The target is emfourin, a protealysin inhibitor from Microbacterium: MSTWMDHTQPDEISVVVTRTGGIAGIRRAWRAVPGPEQASEFAALVERCPWDDPPRADEAGADRFMWVIAANLPGSARQAELPESGATGAWRSLIDAVRAWASEHRELTGRKGDASSSD

The starting design is a 77-residue minibinder: NKLITKRQLYYILLRAVKKLGYDIKKFRREFRKFKKRNKKIKYFDEQDMAEVLYDYAKDNMRVLKRLFKLALKYFNQ

Predicted complex (target, then binder):
């Protein structure tokens, strides 16, 4: 009865994409936590991805980078690992949207080029 | 780690391509594709340099390694 003040599910979607490997040997992560205006768009991007059958590295030959994609939606959490060569179609759309969101919000917050990570 | 703008990324890579005597027209084509993929991205790092150079060099690992090493030197100036 008195529990509607407890949030059992977050009202927001979040997606983290992490790029690793390659000749540079560094890890970079981008995080999107879109507000209500963009939540439907990000949810659709997430749902279009084939989370149960991600692309395999041996199909694409030697891979340049690896992507780890973690999405949290109301009532679900999904994670996939895919090679850079498999970052196409729906996966690429999702990755690009997350990176664009993260880039815009860093710029909008007035963050200077401190050479810091996305902490 | 250091972050740079799209313009800085372009000129760092262009300098390396020119210095080593590689194909500038090809580089500009591949960089244009990279810009289109990253239209809304404001800041880049050395792994983005690698992404462009992988597209440029394709399977030629010798070219990739030479360009990346020099570009990384410019990146860290």
């Amino acid at each position: 009865m008195s529990t509607w003040m407890d949030h059992t599910q977050p009202d927001e979607i979040s997606v983290v994409v992490t790029r690793t490997g390659g000749i540079a040997g560094i890890r970079r992560a981008w995080r999107a936590v879109p507000g209500p205006e963009q939540a439907s768009e990000f949810a659709a991007l997430v749902e279009r991805c084939p989370w149960d059958d991600p692309p395999r590295a041996d199909e694409a030959g030697a891979d340049r980078f690896m992507w780890v994609i973690a999405a949290n939606l109301p009532g679900s959490a999904r994670q996939a690992e895919l090679p850079e060569s498999g970052a196409t179609g729906a996966w690429r759309s999702l990755i690009d949207a997350v990176r664009a969101w993260a880039s815009e919000h860093r710029e909008l917050t007035g963050r200077k080029g401190d050479a810091s990570s996305s902490d | 780690n250091k972050l740079i703008t799209k313009r800085q990324l372009y000129y760092i890579l262009l300098r390396a391509v020119k210095k080593l005597g590689y194909d500038i027209k090809k580089f500009r084509r591949e960089f244009r594709k990279f810009k289109k993929r990253n239209k809304k991205i404001k800041y880049f790092d050395e792994q983005d340099m690698a992404e462009v150079l992988y597209d440029y060099a394709k399977d030629n690992m010798r070219v990739l390694k030479r360009l990346f090493k020099l570009a990384l030197k410019y990146f860290n100036q």

The site on the target spans a helix carrying R99, A100, S103 and R106, strands carrying R19, R28 and W30, and loops that include G22, I23, A24, I26, R64 and F65. The binder meets it mainly with its third helix, the loop before that helix, and part of its fourth. All structures and outcomes here are computed predictions, not measurements. Each variant is compared with the baseline, the best design so far, and substitutions always refer to the binder.

Does E51Q+K65L improve recognition of the target? No, predicted recognition is about the same, and the starting design remains the baseline. There, E51 in the third helix pairs with target R19 and rests on F65, but also lies near the like charge of E84. K65, in the fourth helix, leans on target I23. Both substitutions remove a charge, but the variant cannot be placed reliably on the target, so their separate effects are unknown.

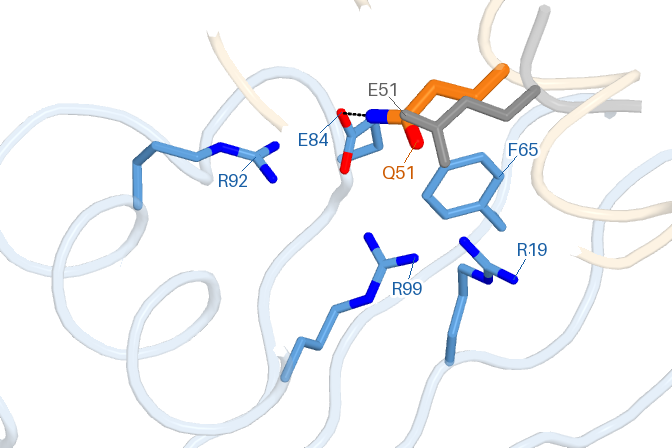
E51Q near target R19, F65 and E84, with the old side chain gray, the new one orange and target residues blue, as in every close-up. In every panel, a dashed line is a polar contact in that particular model; a bond that most other predictions lack is treated as absent in the text.

Is binding gained or reduced with Q47E? Reduced, the prediction says, so the glutamine stays. Q47, in the third helix, lies against target R19, I26 and F65 and hydrogen bonds to the I26 backbone. Glutamate has a similar shape, but cannot donate a hydrogen bond from its side chain and is costlier to bury. Either could matter, though the variant's position is too uncertain to tell.

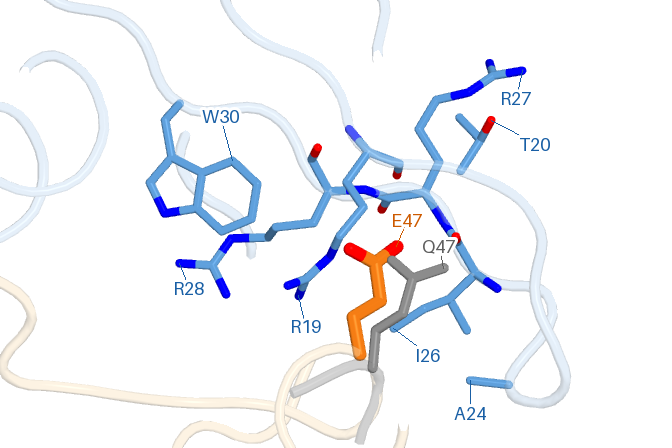
Q47E overlaid on the earlier design's pose, near target R19, A24 and I26.

Does Y54D strengthen the binder's hold on the target? No, modelled binding stays roughly where it was, and the baseline stands. Y54, in the third helix, touches target I23, R64 and F65, with hydrogen bonds to I23 and R64. Aspartate instead touches G22 and forms a salt bridge with R64, while binder D48 gains one with target R28. The new charge pairs may just offset the loss of the ring.

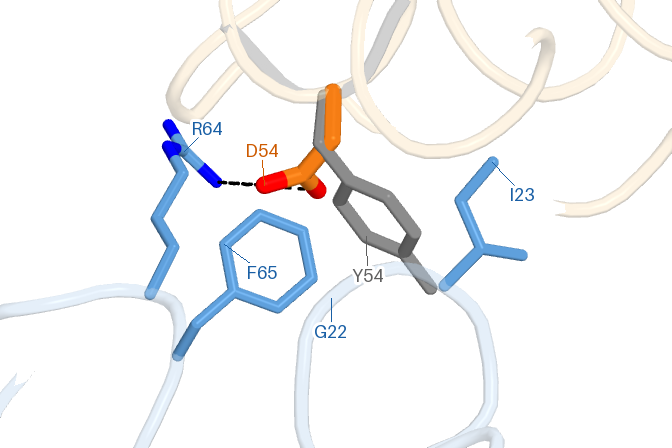
Y54D near target G22, I23, R64 and F65, with the old binder overlaid on the new pose.

Would ordering I41T give a better binder? No, it is predicted to give an equivalent one, so it is not kept. I41 sits in the loop before the third helix and rests on R99, A100 and S103 of the target's helix. Threonine is smaller and more polar, but without a dependable model of this complex, contacts cannot explain the tie.

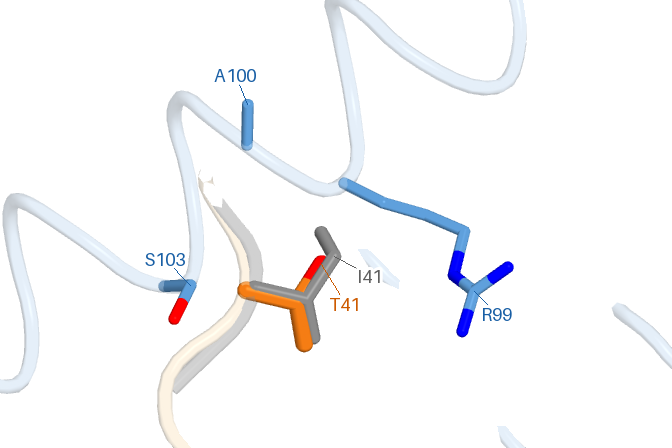
I41T overlaid on the earlier design's pose, beside target R99, A100 and S103.

What would you expect from Y43D? Expect much stronger binding; this variant becomes the baseline. Y43, in the same loop, only grazes target S103 and R111. Aspartate forms salt bridges with both R28 and R106, linking a target strand and the target helix. The likely lesson is that a short acid between two arginines does far more than a large ring with little to rest on.

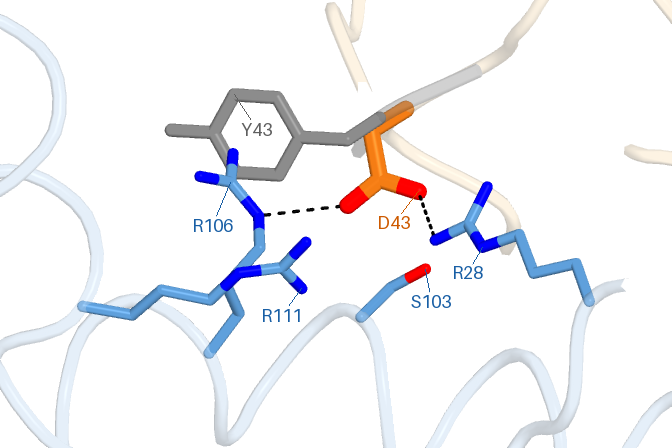
Y43D among target R28, S103, R106 and R111.

Does N38E improve recognition of the target? Yes, predicted recognition improves, and E38 joins D43 in the baseline. N38, in the second helix, has only marginal contact with target R99 by this stage, whereas the longer, charged glutamate makes a salt bridge to it. Binder D48 gives up its own bridge to R99, but the K42 backbone gains a hydrogen bond to target S103 and E51 settles against target R64. Position 38 may be the better place from which to pair with R99.

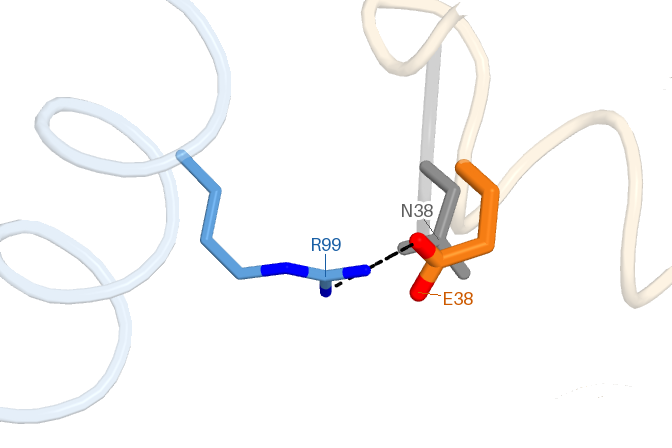
N38E beside target R99.

Is binding gained or reduced with F44L? It is reduced in the model, so F44 is retained. Either side chain at this loop position merely brushes target R28, and the differences lie nearby. Binder L3 and D43 lose their contact and salt bridge with R28, D45 pairs with that arginine instead, and K42 loses its bond to target S103. Phenylalanine may help hold the loop in a shape that presents D43 well.

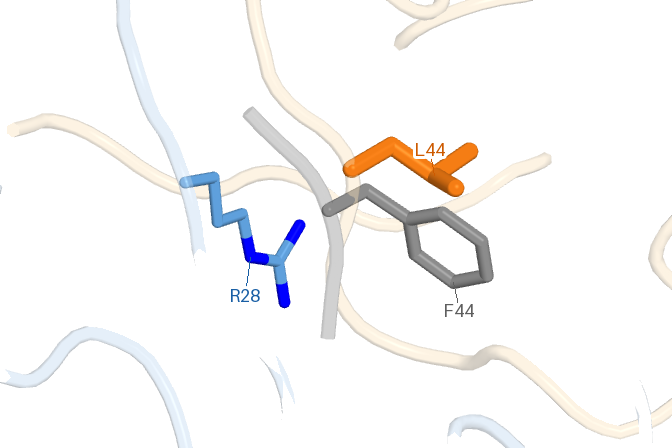
F44L beside target R28.

Does I41M+E46A strengthen the binder's hold? Yes, it is predicted to, and both substitutions enter the baseline. I41 now touches only target R99, while the longer, flexible methionine lies across R99, A100 and S103. In the third helix, E46 rests on target I26; alanine hardly reaches A24 or I26, and binder N1 comes into contact with I26. Wider coverage of the helix and removal of a charge beside a hydrophobic residue are both plausible benefits, and the credit cannot be divided.

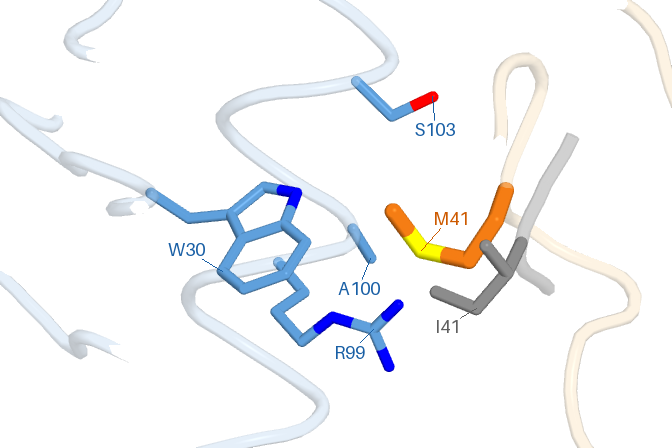
I41M near target W30, R99, A100 and S103.

Would ordering M41R+E51D give a better binder? No, the prediction is a far worse one, and neither substitution is kept. M41 covers the target helix, while E51 now pairs with target R64 and rests on F65. Arginine brings positive charge toward R99, and aspartate shortens the reach toward R64. Either could be responsible, as no trustworthy arrangement of the complex emerges.

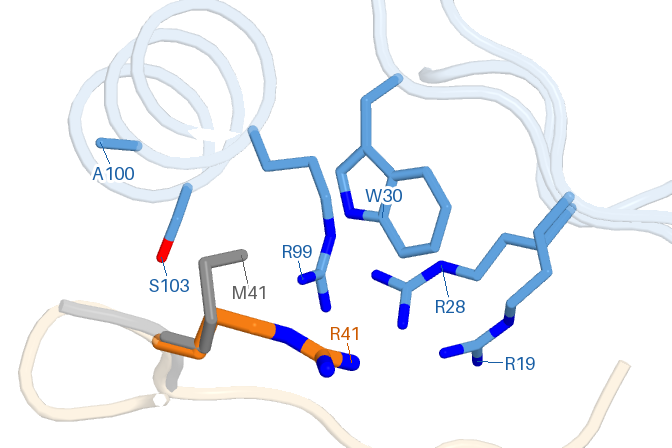
M41R overlaid on the earlier design's pose, near target R28, W30, R99, A100 and S103.

What would you expect from Y54D on the present baseline? Expect weaker binding, so the tyrosine stays. Y54 lies against target I23 and R64; aspartate pairs with R64 but leaves I23. Binder L64 picks up contact with I23, yet Q47 loses its contact with target G22 and its bond to the I23 backbone, and K40 loses a backbone bond to target S103. A substitution that was neutral earlier is now costly, perhaps because E51 and D55 already serve R64 and the ring helps seat the target loop.

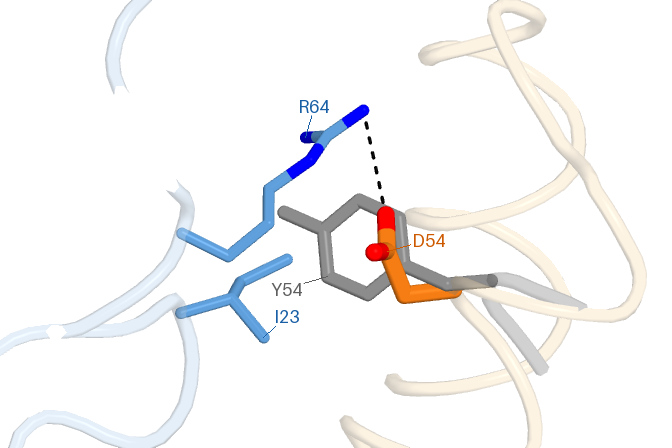
Y54D beside target I23 and R64.

Does E38K improve recognition of the target? No, predicted recognition worsens sharply, and E38 remains. The salt bridge to target R99 gives way to a lysine close to both R92 and R99. Binder D45 and D48 gain bridges to target R28 and R99, but Q47 loses contacts with the target loop and E51 separates from R64. Repulsion at one edge probably unsettles the wider interface, which fits the earlier gain from an acid here.

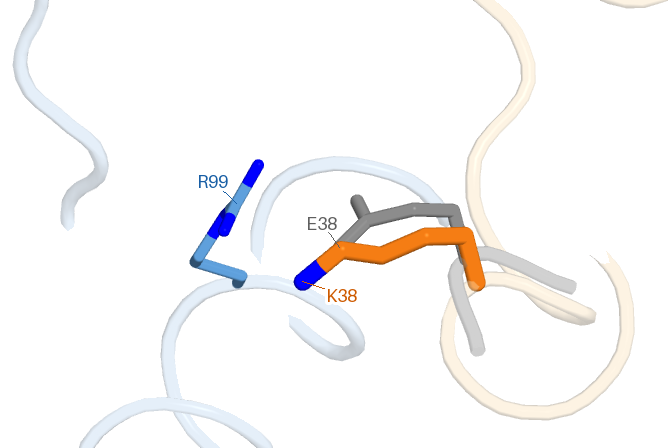
E38K beside target R99.

Is binding gained or reduced with D43Y+Y54P? Greatly reduced, by prediction, leaving the baseline as it is. D43 bridges target R28 and R106 and also makes a backbone hydrogen bond to R28, while Y54 covers target I23 and R64. The variant has no reliable pose. Undoing Y43D probably hurts, and proline may distort the third helix, but their shares are unknown.

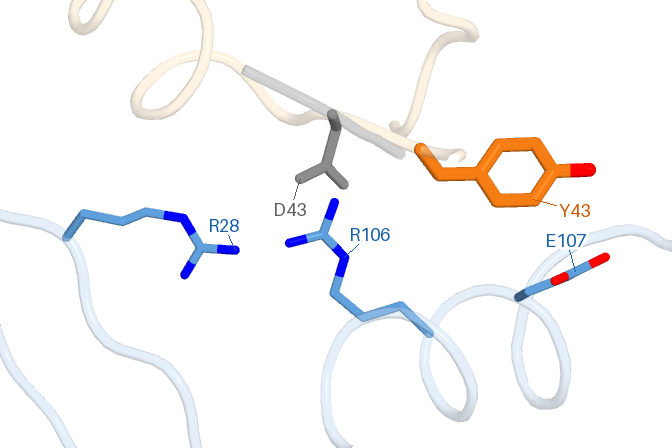
D43Y near target R28, R106 and E107.

Does Q47E+D48E strengthen the binder's hold? No, computed binding gets much weaker, and the pair is not kept. Q47 nestles among target R19, G22, A24, I26 and F65, bonding to the backbone of I23 and A24. E47 keeps most of this and adds backbone bonds to G25 and I26, while E48 preserves the salt bridge that D48 makes with R19. These contacts do not explain the loss. Burying a charge at 47 may be costly, consistent with Q47E alone, but D48E could contribute too.

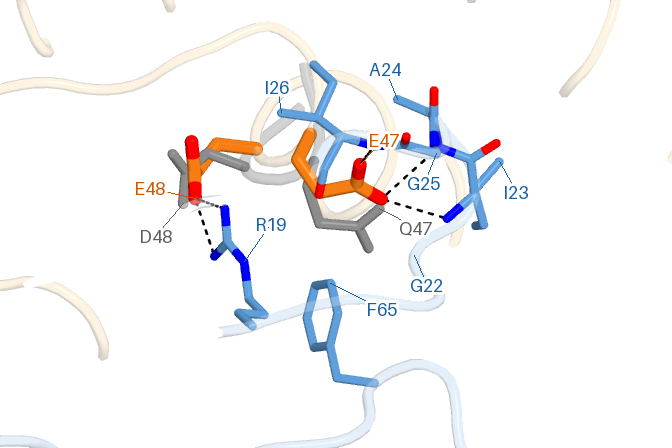
Q47E and D48E near target R19, F65 and the stretch from G22 to I26.

Would ordering M41N give a better binder? No, a far worse one is predicted, so methionine stays. In place of a side chain spanning target R99, A100 and S103, the short, polar asparagine only skims R28 and R99. Binder K40 and Q47 also lose their hydrogen bonds to target S103 and I23. This suggests that the packing of M41 helps steady contacts well beyond its own.

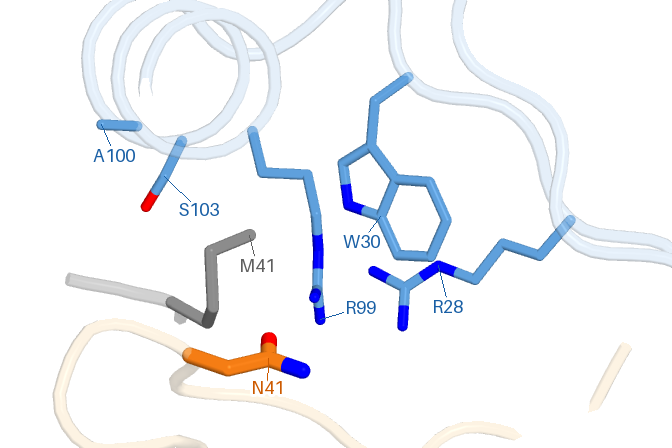
M41N near target R28, W30, R99, A100 and S103.

What would you expect from D55I? Expect weaker binding, with the baseline unchanged. D55, in the third helix, forms a salt bridge with target R64, whereas isoleucine finds no lasting contact with the target. The position appears to earn its place through charge, even though binder E51 pairs with the same arginine.

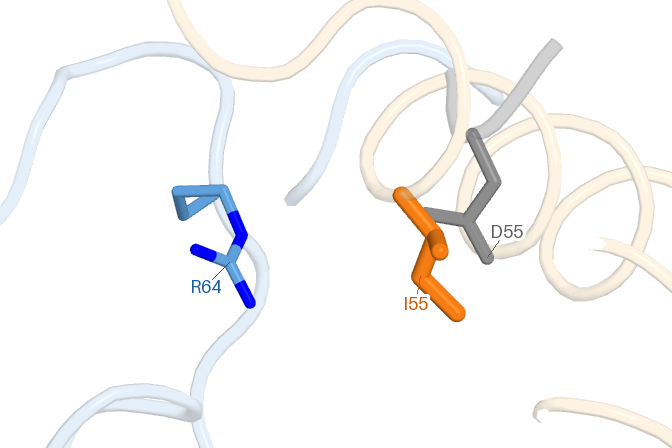
D55I beside target R64.

Does E51P improve recognition of the target? No, modelled recognition is far worse, and E51 is retained. Proline still touches target F65 but cannot form the salt bridge with R64. Binder A50 and Q47 lose their contact and hydrogen bond with target I23, and K40 loses its bond to target S103. Since proline lacks the backbone NH that a helix relies on, distortion of the third helix probably adds to the cost of the missing charge.

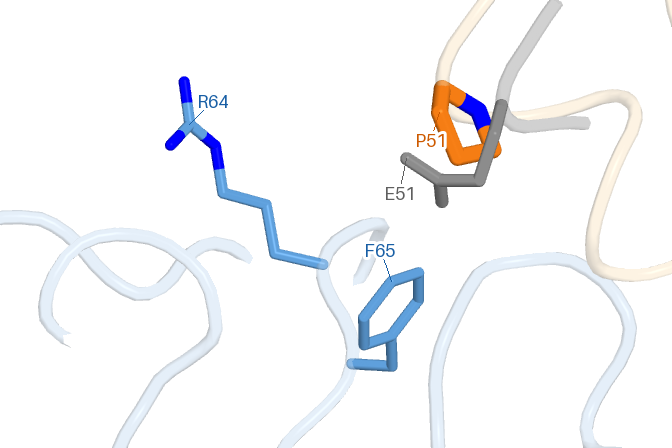
E51P beside target R64 and F65.

Is binding gained or reduced with M41E? Predicted binding is reduced, and M41 stays. Glutamate trades packing on target R99, A100 and S103 for salt bridges with R28, R99 and R106 and a hydrogen bond to W30. Meanwhile binder N1 and D45 come off target I26, and Q47 loses its bond to I23. Binder E38 and D43 already pair with those arginines, so another acid may add too little to repay the lost packing.

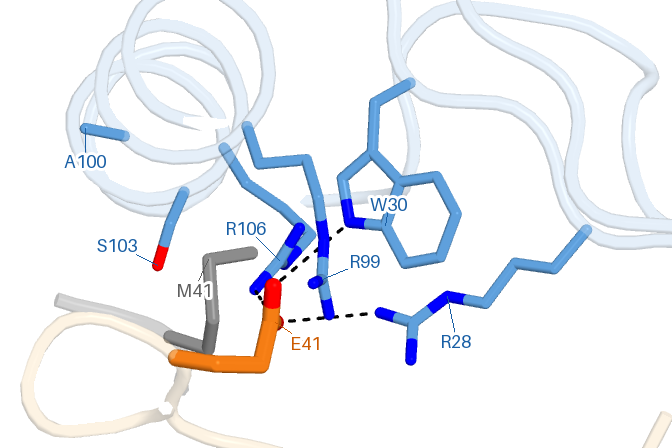
M41E among target R28, W30, R99, A100, S103 and R106.

The best design overall carries N38E+I41M+Y43D+E46A. Its interface is modelled with confidence, and it is predicted to bind far better than the starting design: NKLITKRQLYYILLRAVKKLGYDIKKFRREFRKFKKREKKMKDFDAQDMAEVLYDYAKDNMRVLKRLFKLALKYFNQ

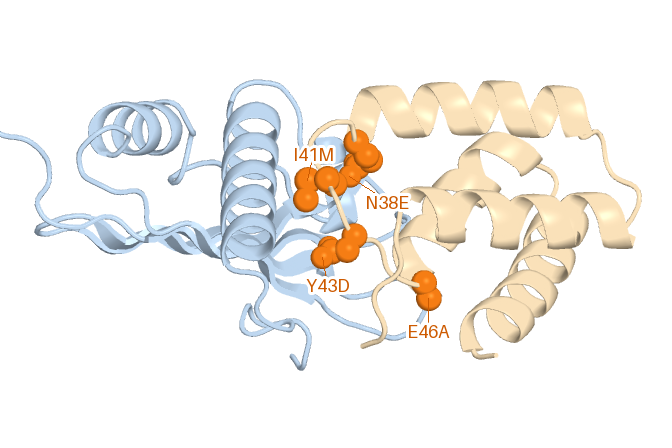
The whole final complex, with the target pale blue, the binder pale orange and the side chains that differ from the start as orange spheres.

Against this arginine-rich site, the predictions favor acids at particular binder positions: aspartate at 43 between target R28 and R106, glutamate at 38 facing R99, and E51 and D55 at R64. Binder D45 and D48 complete the pattern at target R19. Between the charges, they favor uncharged side chains that fit the surface: methionine at 41 across the target helix, a choice that arrived together with alanine at 46, glutamine at 47 against the backbone of the G22 to I26 loop, and tyrosine at 54 on target I23, which A50 and F68 also touch. Phenylalanine at 44 is worth keeping despite its slight direct contact.

The predictions argue against a positive charge facing R99, proline in the third helix, and asparagine in place of M41. They also argue against adding acids indiscriminately: at 41, 47 and 54, the neutral residues of the best design are preferred, even where an acid could make new salt bridges or hydrogen bonds.